The surface our binder covers is built from both helices and loops. The helices present tryptophans, methionines and lysines, and the neighbouring loops add prolines, an arginine and another tryptophan. It belongs to a bacterial protein, the probable Fe(2+)-trafficking protein, and the binder is a nanobody. Every structure and binding effect described here is predicted by computation, and none is measured at the bench.

Here is the target: MANESCDPKPEPAQSEPVKPGTRMVKCVKLGKELPGLDRIPWQGELGKRVYESVSKDAWKLWLEYSKMIMNEYRLNPLDPNSQKIMGEQMEQFFFGEGAKLPEGYVPPKAKG

And here is the starting nanobody: EVQLVESGGGLVKPGGSLRLSCAASGFSLMYYPMAWFRQAPGKEREFVSAIEVYGITHYADSVKGRFTISRDNAKNSLYLQMNSLRAEDTAVYYCARSNEGFFDFSGEYISYWGQGTLVTVSS

Co-folded model of the target and the binder:
């Protein structure tokens, strides 16, 4: 799959009007300033990093991606061993090498 | 076909306890944030509690310390344990699934609602 093409930027798929006073983050995954999460979504230092640098939109991408991981490895997200695996995958997804999505990326299972 | 069916509502005296259940079908509950909302007569539907995919819980200030949200992914069910009930807790309680990656306590981003179960707290 050729992820390195210089495709045009995708149309913003879902940007709703930003309410005044909304906390904004420079989203490491999507490469632009977007509304941040309302609450810390994970424990520990990883949770703080995600809160500070990951947008609501990018978190949605993670949740969709994480369904594939949970299904492939038959993980229960409430189980401590599963959470260790998910945390490692989450860190790689947002902060690992090549984590920033290419321009024009559309998730394979995006709703119409 | 996503369906959410609440049960466990009823009449209870102030100070009493009740446990609500929500059976999910048509999807695996483990992949989604889940929530309870309630609507008292003549009032707008309001947030009660939520549980995120990874188990982090949230509560409205009015129910903190008295209500506990939980879920059993193997039974595909969501629960709300309600203790120290007050007259102000009288409402129809709704199970809800969010398709958003985060919780918005307004309920605007809830994609699926159950039919509701009535809780009456009366002397």

Residues are numbered sequentially along each chain, with no antibody numbering scheme. Each candidate makes one swap in the current lead, the best design so far, and is compared with it.

## Candidate 1: M30H

We begin in CDR1 with M30H, which is predicted to diminish binding sharply. The methionine rests against P77 in a target loop, and with histidine there the nanobody has no reliable modelled pose. A polar ring is probably a poor substitute for a flexible, greasy chain against proline.

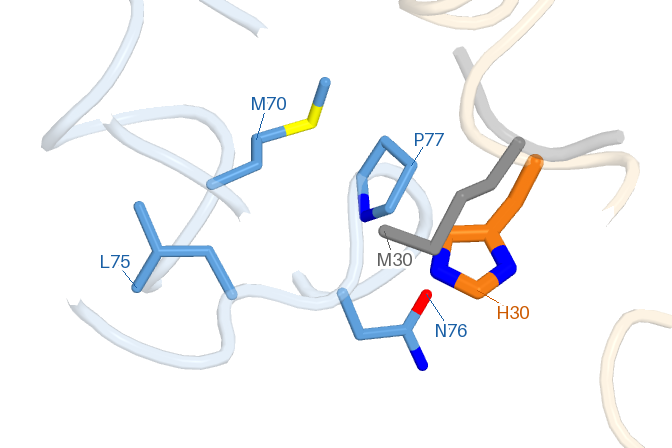
M30H beside target M70, L75, N76 and P77, with the old side chain in gray, the new one in orange and target residues in blue. Here and below, any dashes link polar atoms that lie close in one sampled model; the text counts only contacts that most of the models share.

## Candidate 2: E52W

With E52W, in CDR2, the nanobody is predicted to bind far more weakly. The glutamate has no consistent target contact at this stage, so no lost contact explains why the variant cannot be placed with confidence. Tryptophan may simply be too big for the space.

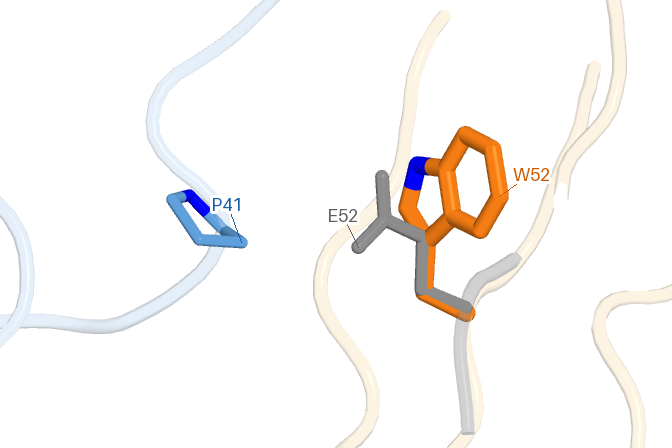
E52W laid onto the earlier design's pose, near target P41.

## Candidate 3: Y31M

Back in CDR1, Y31M is predicted to diminish binding greatly. The tyrosine lies against K67 and M70 on a target helix, while the methionine version yields no trustworthy complex. A broad ring may cover those two long side chains in a way a slender chain cannot.

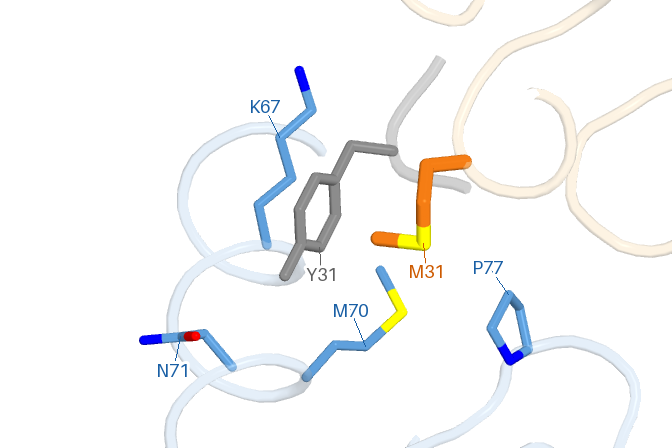
Y31M with target K67, M70, N71 and P77.

## Candidate 4: Y54I

The CDR2 swap Y54I gives a candidate predicted to bind much more weakly. Consider how much this tyrosine does: it touches target W42, W59, P77, M86 and M90, hydrogen-bonds to W62, and makes a backbone hydrogen bond with Q83. Isoleucine is shorter, with neither ring nor hydroxyl, which plausibly explains why no convincing pose remains.

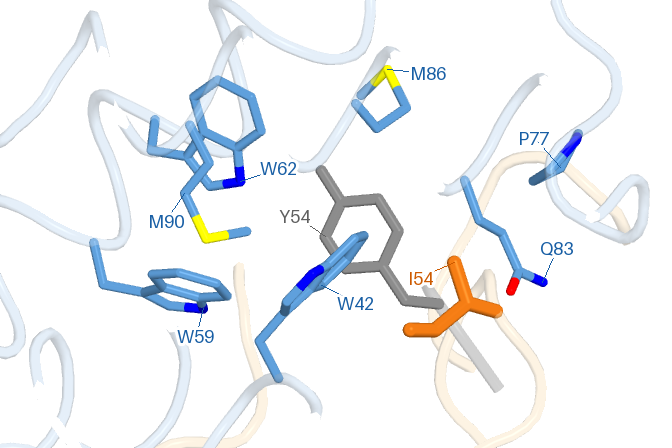
Y54I among target W42, W59, W62, P77, Q83, M86 and M90.

## Candidate 5: F103V

Now to CDR3, where F103V is predicted to boost binding substantially. The phenylalanine only grazes target D38, whereas the valine makes a backbone hydrogen bond with target R39. Elsewhere, the binder's Y54 gains a contact with target L63. Valine's side chain cannot hydrogen-bond, so the likely story is that shedding bulk lets the main chain settle against the target. This candidate becomes the current lead, and V103 is carried forward.

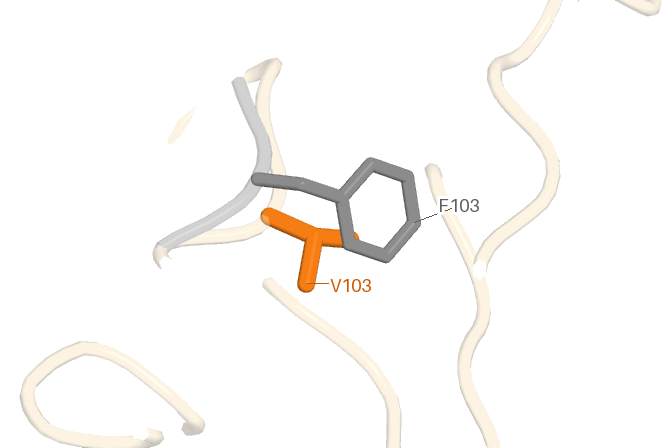
F103V, with no target residue near enough to be drawn.

## Candidate 6: H58E

H58E, in CDR2, leaves predicted binding about the same. Both histidine and glutamate lean on target R39. You might expect a salt bridge from an acid beside an arginine, but none appears in the model. The current lead keeps H58.

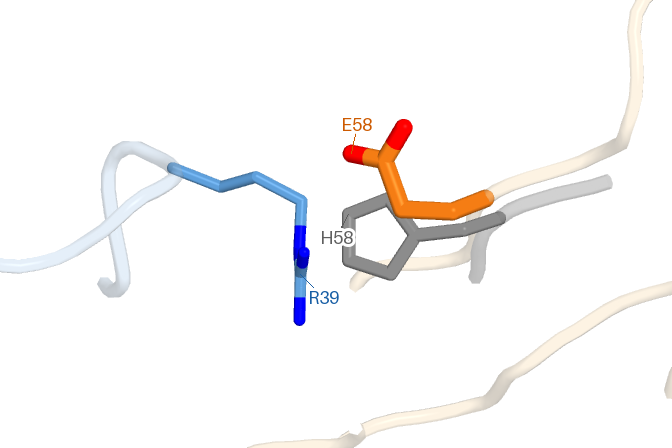
H58E next to target R39.

## Candidate 7: G101K

Make the CDR3 swap G101K, and the nanobody is predicted to bind far more weakly. The glycine forms a backbone hydrogen bond with target W59, and with lysine the whole placement becomes uncertain. Such a close approach may leave no room for a side chain, and a positive charge near target K56 and K60 could add to the trouble.

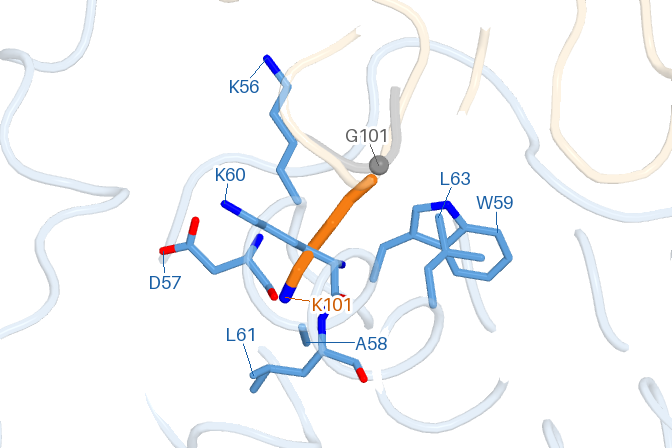
G101K laid onto the earlier design's pose, with target residues including K56, W59, K60 and L63.

## Candidate 8: Y31R

Y31R is predicted to diminish binding severely. The CDR1 tyrosine's contacts with target K67 and M70 give way to a complex that cannot be modelled reliably. Arginine probably fails to reproduce the ring's packing, and its charge may also be repelled by that lysine.

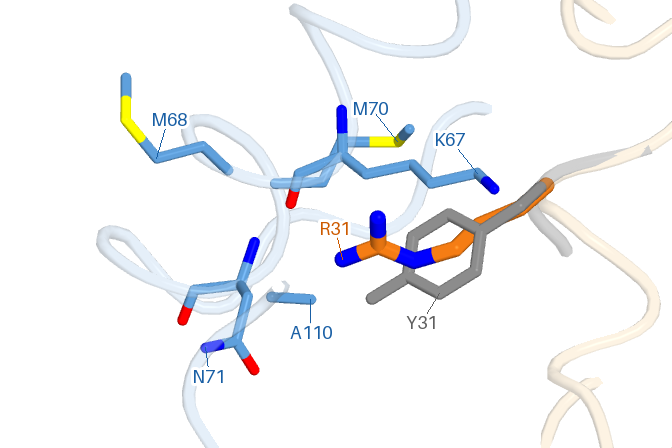
Y31R laid onto the earlier design's pose, with target residues including K67, M68, M70 and N71.

## Candidate 9: I56L

The candidate carrying I56L, in CDR2, is predicted to bind more weakly. Either side chain sits against target P41, but with leucine the binder's Y54 loses touch with target M90. Moving a branch by one carbon may shift the loop enough to disturb that nearby tyrosine. I56 stays.

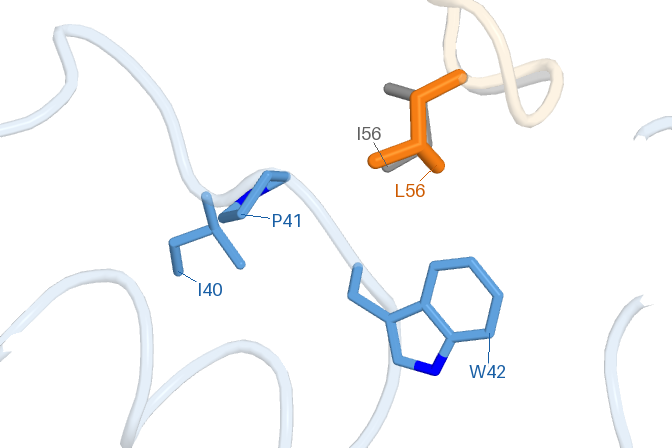
I56L alongside target I40, P41 and W42.

## Candidate 10: F105Y

Predicted binding is essentially unchanged by F105Y in CDR3. Both rings lie against target R39, and the added hydroxyl finds no partner on the target. The position seems to accept either aromatic, and the current lead retains phenylalanine.

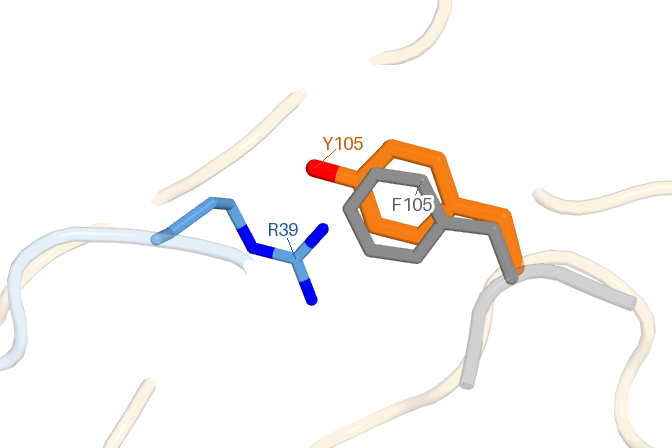
F105Y beside target R39.

## Candidate 11: Y31Q

With Y31Q, the nanobody is predicted to bind much more weakly. Where tyrosine covers target K67 and M70, glutamine leaves us without a dependable pose. Glutamine is neutral and can hydrogen-bond, so polarity alone apparently cannot stand in for the ring.

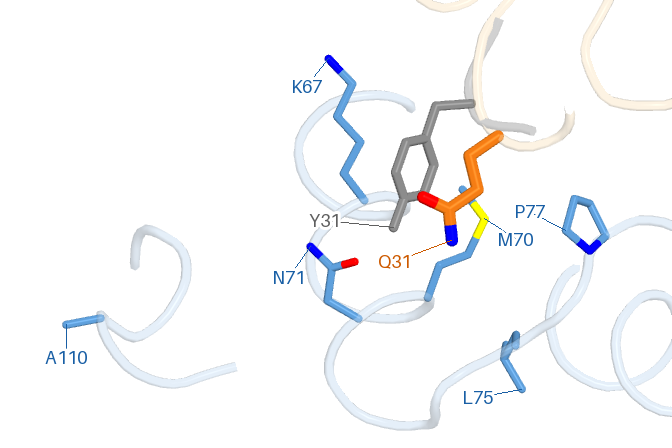
Y31Q with target residues including K67, M70, N71, L75 and P77.

## Candidate 12: M30L

The CDR1 swap M30L is predicted to diminish binding by a wide margin. Leucine still reaches target P77, as methionine does, but the binder's V53 loses that same proline and its Y54 loses target M90. So hydrophobicity does not seem to be enough. Taken with the histidine result, this suggests that a flexible, unbranched chain here helps CDR2 seat properly.

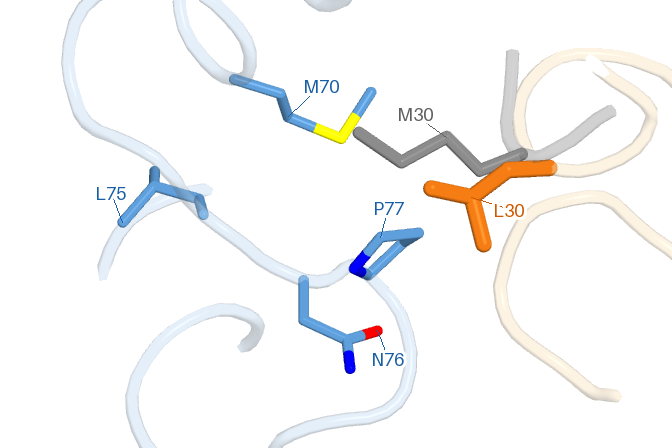
M30L near target M70, L75, N76 and P77.

## Candidate 13: Y31M

Y31M returns, now in a nanobody carrying V103, and is again predicted to diminish binding greatly. Once more, removing the ring from target K67 and M70 leaves the pose unresolved. The gain in CDR3 evidently does not make up for this loss in CDR1.

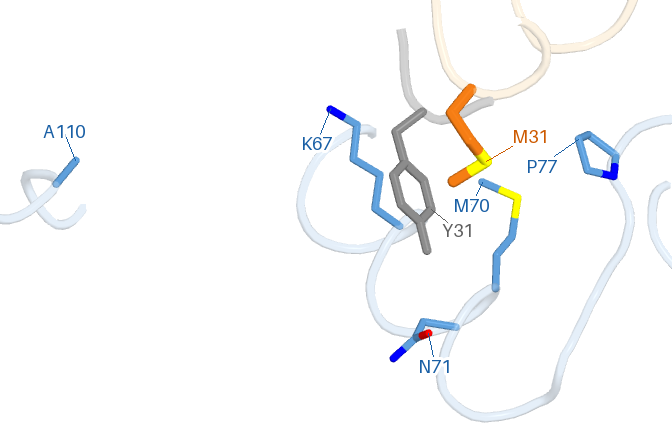
Y31M with target residues including K67, M70, N71 and P77.

## Candidate 14: F102Q

F102Q, in CDR3, gives a candidate predicted to bind more tightly. The phenylalanine rests on target K56. Glutamine instead lies along target L37 and R39 and hydrogen-bonds to the backbone of D38 and R39. An amide can both donate and accept hydrogen bonds, which likely suits the exposed main chain of this loop. This becomes the current lead, carrying Q102 and V103.

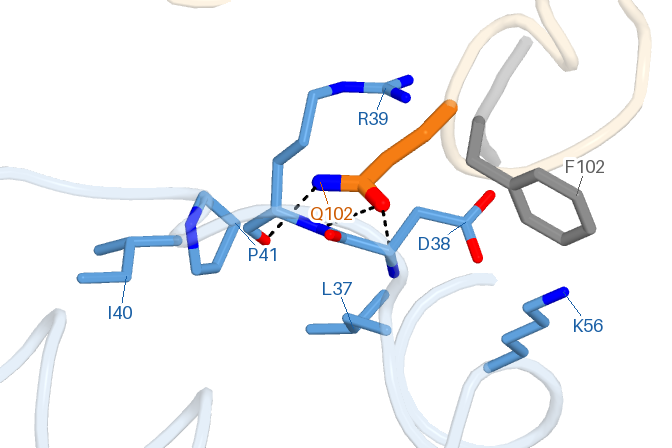
F102Q with target L37, D38, R39, I40, P41 and K56.

## Candidate 15: Y54L

In CDR2, Y54L is predicted to diminish binding steeply. Leucine keeps the contacts with target W42, W59 and L63, but gives up P77, M86, M90 and both hydrogen bonds. The effect spreads to CDR1, where the binder's M30 leaves target M70 and P77, and its Y32 loses a hydrogen bond to target K67. As with isoleucine, a smaller aliphatic side chain seems unable to anchor the interface.

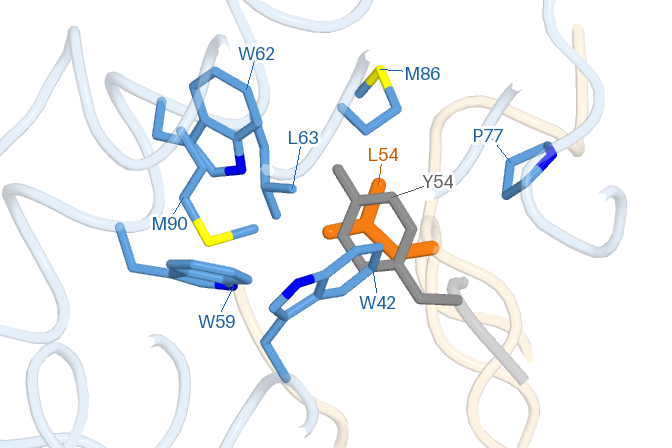
Y54L among target W42, W59, W62, L63, P77, M86 and M90.

## Candidate 16: Q102E

The CDR3 swap Q102E makes little difference to predicted binding. Glutamate keeps the contact with target L37 and the hydrogen bond to the D38 backbone, but loses the one to the R39 backbone. It gains salt bridges with target R39 and K56 while pressing its negative charge close to D38. These gains and costs may roughly cancel, and Q102 stays.

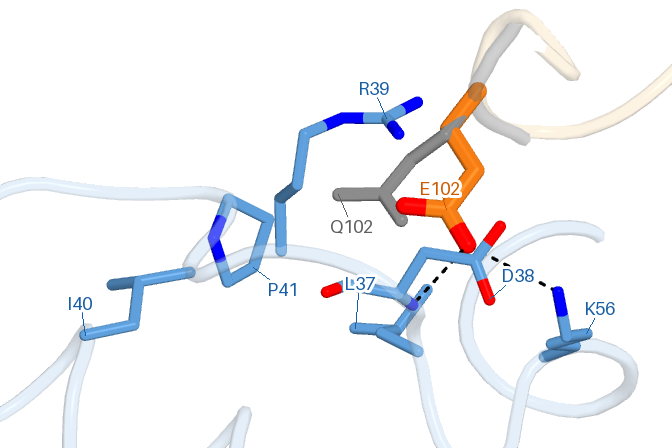
Q102E with target L37, D38, R39, I40, P41 and K56.

## What the predictions favor

The best design overall is candidate 14, which combines F103V and F102Q and is predicted to bind far more tightly than the start, with a confidently modelled interface.

Here is its sequence: EVQLVESGGGLVKPGGSLRLSCAASGFSLMYYPMAWFRQAPGKEREFVSAIEVYGITHYADSVKGRFTISRDNAKNSLYLQMNSLRAEDTAVYYCARSNEGQVDFSGEYISYWGQGTLVTVSS

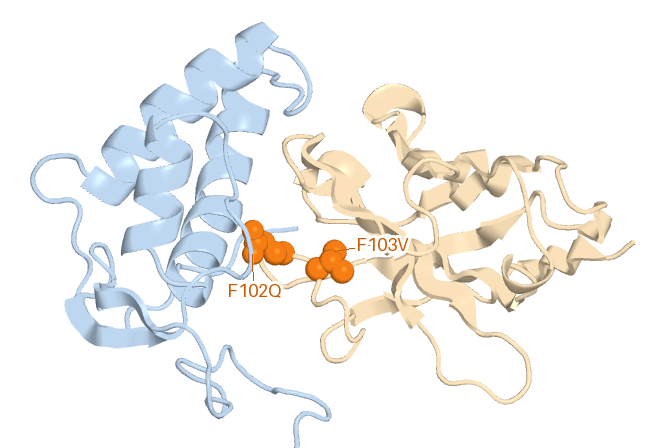
The whole final complex, with the target in pale blue, the binder in pale orange and the side chains that differ from the start as orange spheres.

So what does this target want? The predictions favor tyrosine at binder position 54, reaching among the target's tryptophans and methionines and hydrogen-bonding there. In CDR1 they favor tyrosine at 31, across target K67 and M70, and methionine at 30, against target M70 and P77. No other aromatic is tried at 31 or 54, so we cannot separate the ring's role from the hydroxyl's.

In CDR3, the predictions favor residues that allow backbone hydrogen bonds: glycine at 101, a polar glutamine or glutamate at 102, and a compact valine at 103. There is some freedom against target R39, where binder position 58 accepts histidine or glutamate and 105 accepts phenylalanine or tyrosine.

They argue against bulk at binder positions 52, 101 and 103, against non-aromatic replacements for Y31 or Y54, and against leucine at 30 or 56, where a mild-looking swap keeps its own contact but costs others across the interface.